The target is a metalloprotease from Microbacteriaceae, possibly just one domain of it: MKVTVTRHGGFAGITRTWTVDIDDLPDAAQWRKLVDSLPWDSPASAPQPDRFVYNVTCNQRRAVLPEEHLTDDWRRLISLVQGEPQPPRR

The starting antibody Fv, with each chain numbered sequentially, was: VH: EVQLQQSGAELVRPGSSVKISCKGSGYDLDDESINWVKQRPGQGLEWIGQIIDFLGYINYNGKFKGKATLTADKSSSTAYMQLSSLTSEDSAVYFCASQKNTEDGVSDFWGQGTSVTVSS VL: DIVLTQSPASLTVSLGQRATISCRASESLIHEDYELLHWYQQKPGQPPKLLIYRGSNLESGIPARFSGSGSRTDFTLTINPVEADDVATYYCQQLTKEAATFGGGTKLEIK

All structures and effects on binding here are computed rather than measured, reflecting how a prediction judged each interface.

The first step combined VH F54G with VL G55A/E98Q. VH F54 lay against target H8, N55 and R62, VL E98 grazed target F11, P49 and D50, and VL G55 had no regular partner. The modelled interface held level, so the starting design stayed. VH G54 made a backbone hydrogen bond to target R62 and VH L55 reached target V64, which may have offset the missing ring.

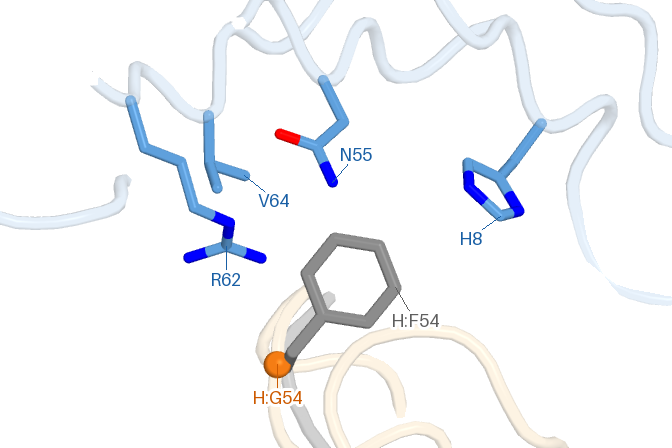
VH F54G beside target H8, N55, R62 and V64, with the old side chain gray, the new one orange and target residues blue. Dashes in these pictures mark polar contacts in a single prediction; the text counts only contacts that most of the models share.

Next came VH E103P with VL Y34R/L95D. VH E103 formed a salt bridge with target R16, while VL Y34 and L95 covered target I14 and F11, respectively. The result was a predicted loss. No reliable pose emerged, but removing a salt bridge while putting charges beside two hydrophobic side chains is a plausible cause.

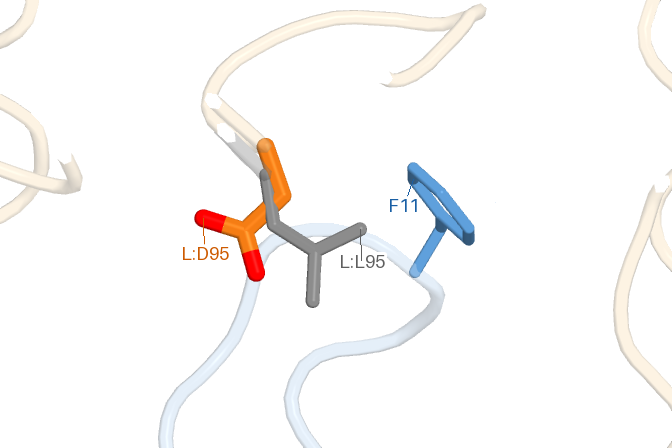
VL L95D near target F11, with the variant overlaid on the earlier pose.

VH D30T/Y57I was then tried with VL A99P. VH D30 paired with target R62. VH Y57 touched target G10, P47, P49 and V53 and hydrogen-bonded to the backbone of Q48 and R51, while VL A99 only brushed target F11. Predicted binding hardly moved. VH T30 lost its partner and VH I57 kept only target P47, suggesting that the salt bridge and the tyrosine's hydrogen bonds were dispensable.

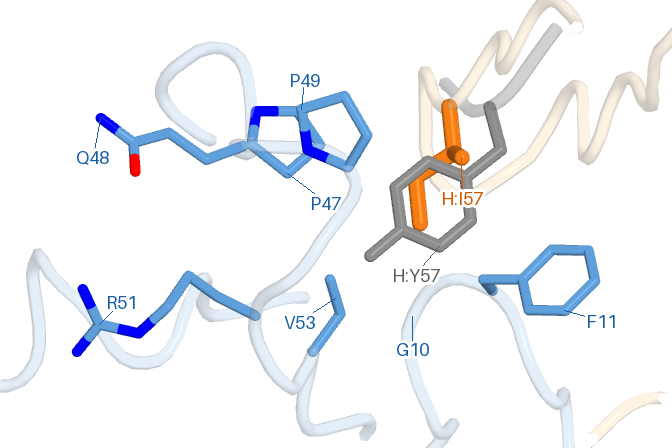
VH Y57I among target G10, P47, Q48, P49, R51 and V53.

The pair VH F54A and VL E98A trimmed the ring on target H8, N55 and R62 and the glutamate near target F11. This variant was expected to bind about as well as the start. VH A54 merely skimmed target R62 and V64, while VL A98 settled against target F11, so one contact may have replaced another.

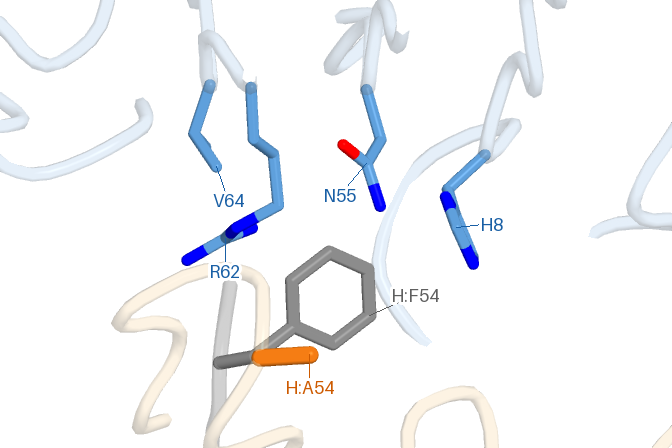
VH F54A with target H8, N55, R62 and V64.

Another step joined VH L55T to VL E32F/R54K. VH L55 rested on target H8 and V53, VL E32 paired with target R7, and VL R54 lightly touched target I14. The modelled interface deteriorated. The pose was too uncertain to read, although a shorter, polar threonine could have given up hydrophobic contact that leucine supplied.

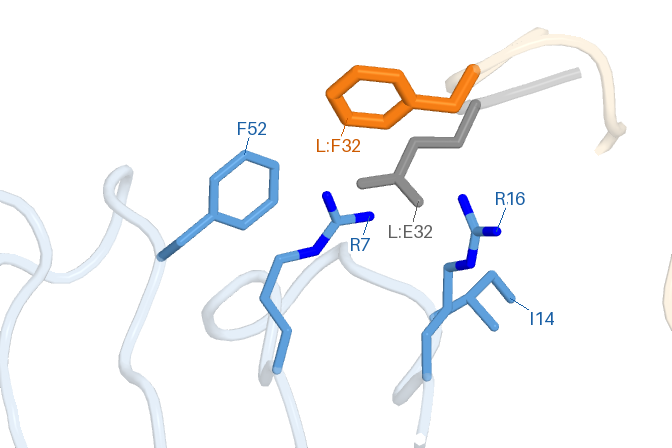
VL E32F overlaid on the earlier pose, near target R7, I14, R16 and F52.

VH Q50R/F54L went in with VL E32K. VH Q50 sat at the edge of target F11, VH F54 on target H8, N55 and R62, and VL E32 opposite target R7. There was no clear predicted gain or loss. VH R50 hydrogen-bonded to the target F11 backbone and VH L54 covered target N55, R62 and V64, perhaps balancing the salt bridge lost through the charge reversal.

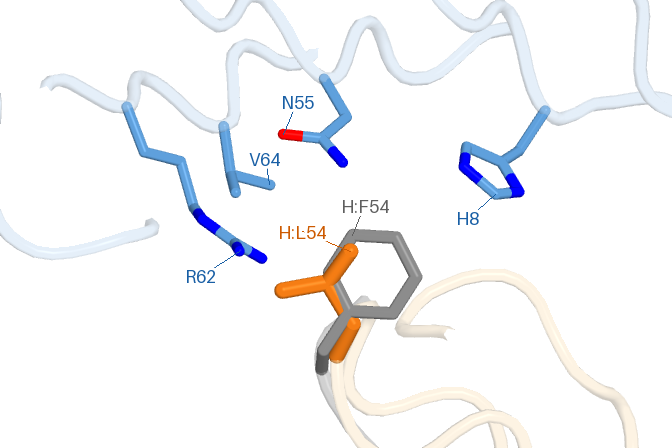
VH F54L alongside target H8, N55, R62 and V64.

In VH I58L/G105S with VL H31Y, only the histidine had a regular partner, target A12. The prediction was essentially unchanged. VL Y31 kept target A12 and added I14, apparently too little to matter, and both VH positions remained out of contact.

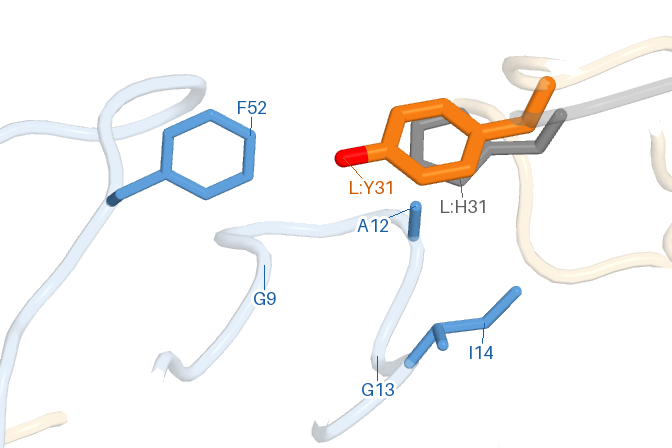
VL H31Y with target G9, A12, G13, I14 and F52.

VH I52H and VL A99P replaced an isoleucine with no lasting contact and an alanine on the fringe of target F11. Modelled binding stayed comparable, leaving the start as the best design so far. Neither new side chain engaged further. VH Y57 traded its contact with target P49 for a hydrogen bond to the G10 backbone, possibly an even exchange.

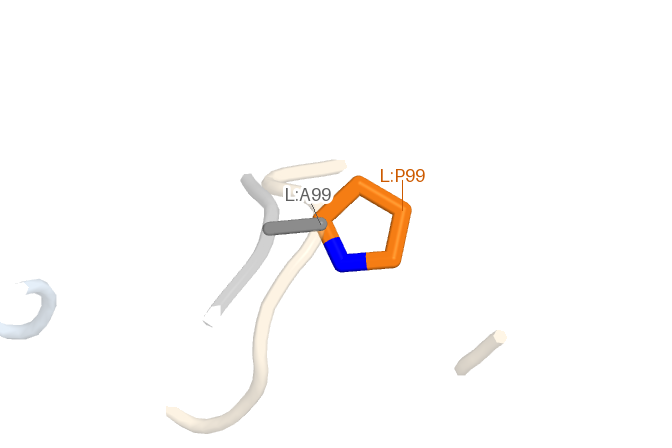
VL A99P, with the old binder overlaid on the new pose and no target residue close enough to draw.

VH Y57I returned alongside VL H31W/E98P. The tyrosine spanned target G10, V53 and the loop around P49, the histidine touched target A12, and the glutamate grazed target F11, P49 and D50. This gave a predicted gain, and all three swaps were carried forward. VL W31 spread over target G9, G10, I14 and F52, VL P98 met target F11 and P49, and VH I57 kept target P47. Target R7 switched partners from VL E32 to VH E103. Glycines leave backbone exposed for a broad ring to lie on, and proline suits a nonpolar patch, so the VL swaps are plausible contributors, though neither was tested alone.

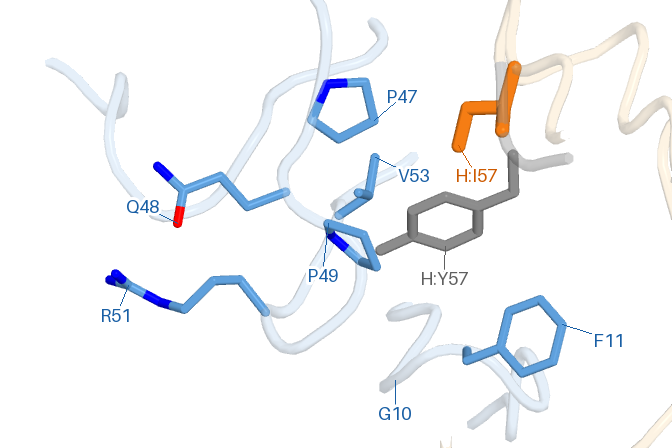
VH Y57I near target G10, F11, P47, P49 and V53.

On that background came VH I57T/T102A/E103D. VH I57 touched target P47, VH T102 skimmed target I14 and T15, and VH E103 bridged target R7 and R16. The modelled interface was about as good, and the swaps were dropped. VH T57 lost contact, but VH D103 retained target R16 and a backbone hydrogen bond to T15, which may matter more than reaching R7.

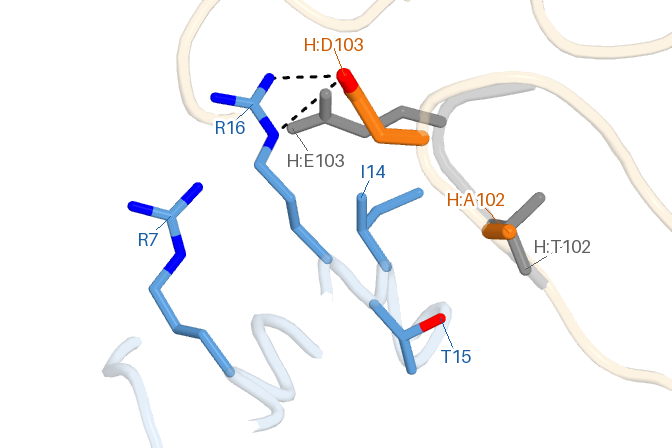
VH T102A/E103D with target R7, I14, T15 and R16.

VH E32N/I52H changed two residues with no consistent target contact. The variant was expected to be a stronger binder and became the best design so far. Neither new residue engaged directly, but VH F54 gained contact with target R62 and V64, and VH N59 with target F11. The loops may have settled differently, though the contacts do not show which swap was responsible.

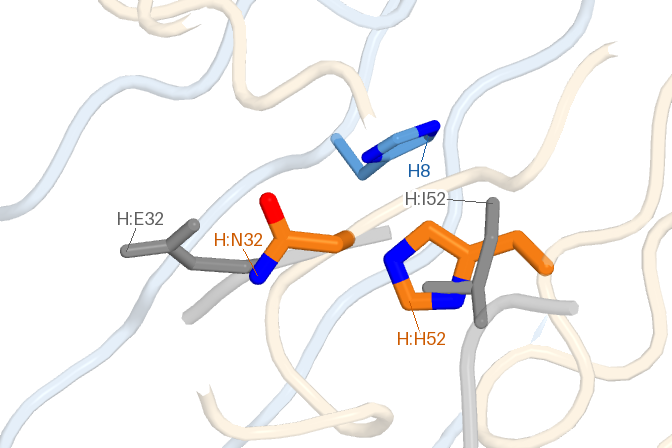
VH E32N/I52H with target H8.

The following step was VH L55F/I57V with VL R54K. VH L55 leaned on target H8 and VH I57 on target P47, while VL R54 just reached target I14. A weaker binder was expected. VH F55 covered target H8, V53 and N55 and VL K54 closed in on target I14, but VH V57 only grazed the surface and VL L36 let go of target A12. The contacts give no clear explanation, although the larger ring may have disturbed the fit of its neighbors.

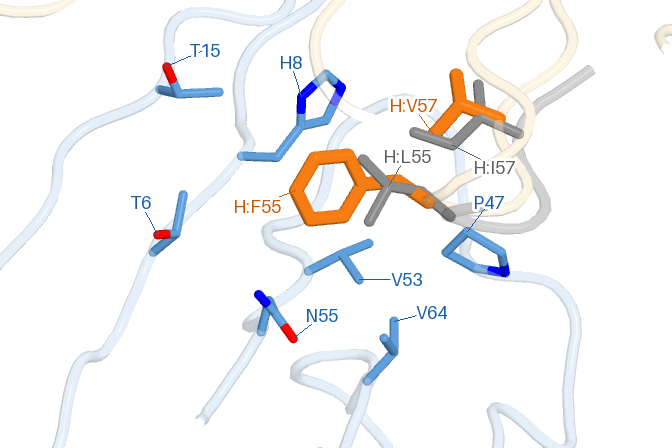
VH L55F/I57V among target H8, P47, V53, N55 and V64.

VH N101S/T102D was paired with VL A99P. VH N101 lay on target I14 and hydrogen-bonded to A12 and T15, VH T102 brushed target I14 and T15, and VL A99 was now out of contact. The modelled interface improved, and the set was kept. VH S101 lost the bond to target A12 but preserved the I14 contact and its backbone bonds to T15. Elsewhere, VH H52 reached target H8 and VH I57 reached target G10 and V53, so the benefit may have come from a shift in overall fit.

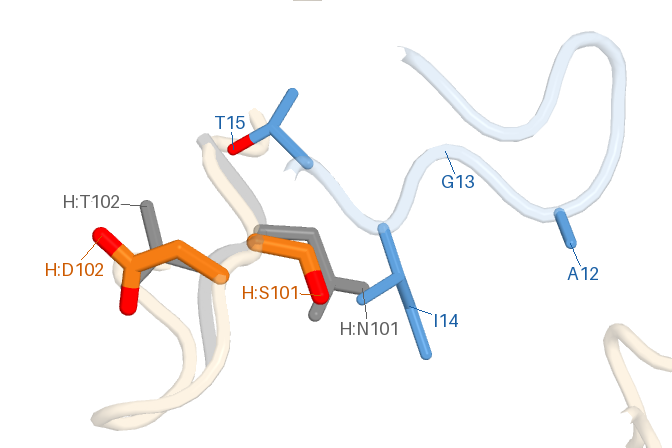
VH N101S/T102D beside target A12, G13, I14 and T15.

VH L55M and VL L36V/A100P then exchanged three nonpolar residues for others. VH L55 sat on target H8, V53 and V64, VL L36 on target A12 and I14, and VL A100 on target F11. The predicted loss was large. VH M55 still met target H8 and V53, plus N55, but VL V36 hardly reached target I14, and VL P100 and VH Q50 both came away from target F11. Target R16 left VH E103 for VL E32 and D33. A looser grip on the target loop from F11 to I14 seems the likeliest reason, since valine is shorter than leucine and proline can reshape a backbone.

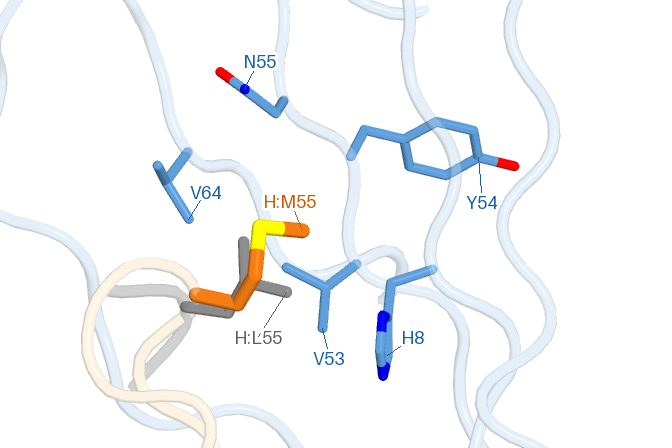
VH L55M with target H8, V53, N55 and V64.

VH S33T/D108E and VL D33E each added one carbon to a side chain that had no regular target partner. This variant was expected to be a stronger binder, and all three swaps were retained. VL E33 formed a salt bridge with target R16, VH T33 brushed target H8, and VH E108 stayed out of contact, while VL E32 lost its pairing with target R7. Glutamate's extra reach toward the arginine could explain the result, but that swap was not tested separately.

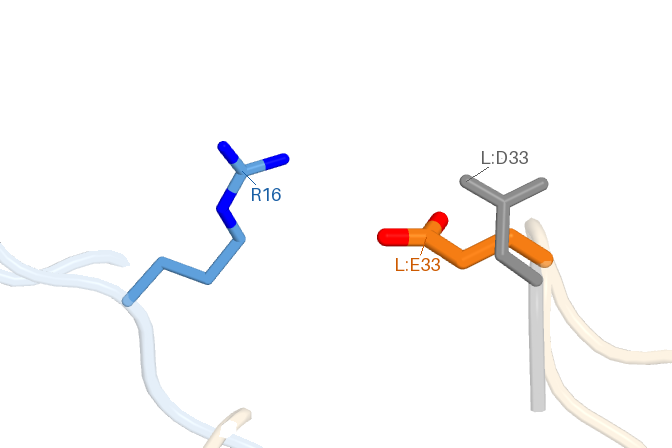
VL D33E next to target R16.

In VL L36E/L95Y/P99K, the first leucine had covered target A12 and I14, the second had skimmed target F11 and A12, and the proline had grazed target F11. The modelled interface deteriorated. VL Y95 settled on target F11, but VL P98 lost that contact and VL K99 stayed on the fringe. VL E36 held only target I14, from which VH S101 and VL R54 slipped away. A charge probably suited this hydrophobic spot poorly, and the tyrosine may have crowded its neighbors.

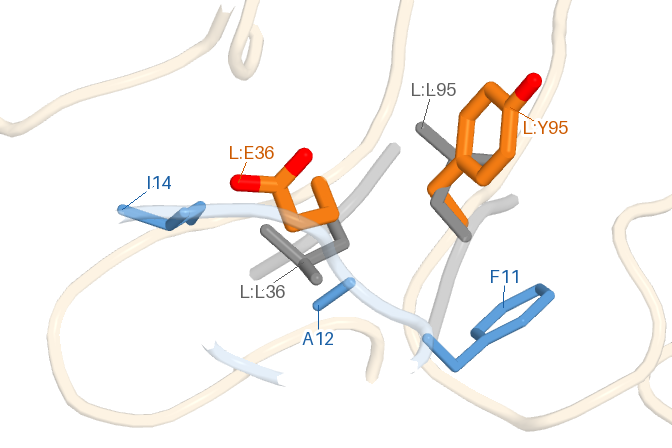
VL L36E/L95Y around target F11, A12 and I14.

VL W31R/R54I/L95F addressed the same region. VL W31 lay across target G9, A12, I14 and F52, VL R54 rested on target I14, and VL L95 lightly touched target F11 and A12. The step brought a predicted loss. VL R31 hydrogen-bonded to the backbone of target G9 and D50 and kept A12, but no longer covered I14 or F52. VL I54 drew back from target I14, while VL F95 met target F11. The new hydrogen bonds apparently could not replace the broad nonpolar contact.

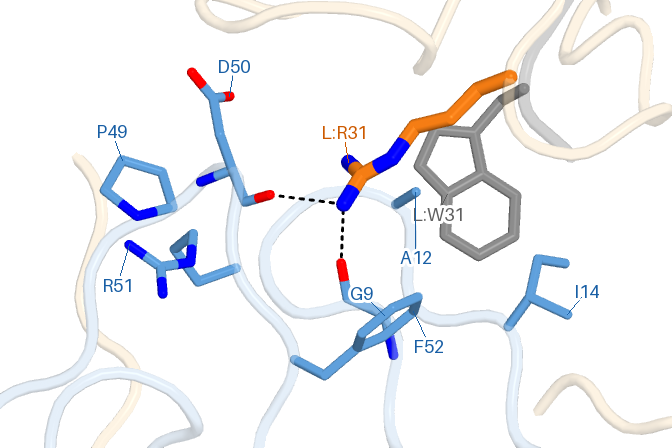
VL W31R among target G9, A12, I14, D50 and F52.

VH Q50I/F54N/N59G altered three CDR-H2 residues. The glutamine lay against target F11, the phenylalanine covered target N55, R62 and V64, and the asparagine brushed target F11 and P49. This was expected to be a much weaker binder. VH I50 kept target F11, VH N54 hydrogen-bonded to target R62, VH G59 only grazed target P49, and VH I57 lost target G10. Earlier variants had tolerated glycine or alanine at VH 54, so the missing ring alone is an unconvincing explanation. The swaps may have unsettled the loop together, but the contacts do not account for so large a drop.

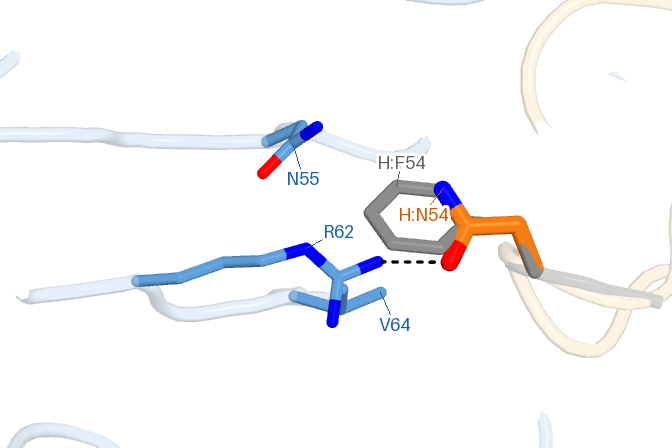
VH F54N facing target N55, R62 and V64.

The best design overall carried VH E32N/S33T/I52H/Y57I/N101S/T102D/D108E and VL H31W/D33E/E98P/A99P. It was expected to be a much stronger binder than the start, with moderate confidence in its modelled interface. Its sequence was: VH: EVQLQQSGAELVRPGSSVKISCKGSGYDLDDNTINWVKQRPGQGLEWIGQIHDFLGIINYNGKFKGKATLTADKSSSTAYMQLSSLTSEDSAVYFCASQKSDEDGVSEFWGQGTSVTVSS VL: DIVLTQSPASLTVSLGQRATISCRASESLIWEEYELLHWYQQKPGQPPKLLIYRGSNLESGIPARFSGSGSRTDFTLTINPVEADDVATYYCQQLTKPPATFGGGTKLEIK

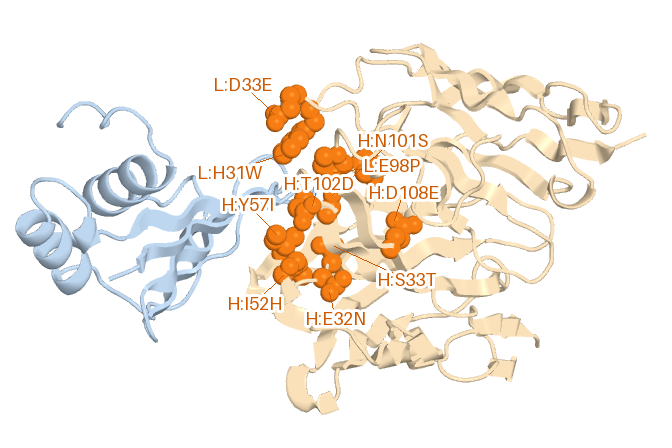
The whole final complex, with the target pale blue, the binder pale orange and side chains that differ from the start as orange spheres.

For this target, the predictions favored a close, largely nonpolar fit around the loop from G9 to I14. Target F11 was enclosed by VH W47 and Q50 and the compact VL P98 and A100. Target I14 was covered by VL W31, Y34, L36 and R54, with the broad tryptophan also reaching target G9, A12 and F52. On the target strands bearing H8, V53, N55, R62 and V64, the preferred design used VH H52 and the hydrophobic VH F54, L55 and I57, of which positions 54 and 57 tolerated several replacements. The favored polar contacts were backbone hydrogen bonds from VH S101 to target T15 and acidic side chains at VH 103 and VL 33 facing target R16. A salt bridge to target R7 appeared optional.

The predictions argued against new charges at VL 31, 34, 36 and 95, a shorter side chain at VL 36, aromatic bulk at VL 95 and proline at VL 100. Every variant that replaced VH L55 or VL R54 also gave a predicted loss. Because all of these swaps came in groups, they mark positions to treat cautiously without proving any single one at fault.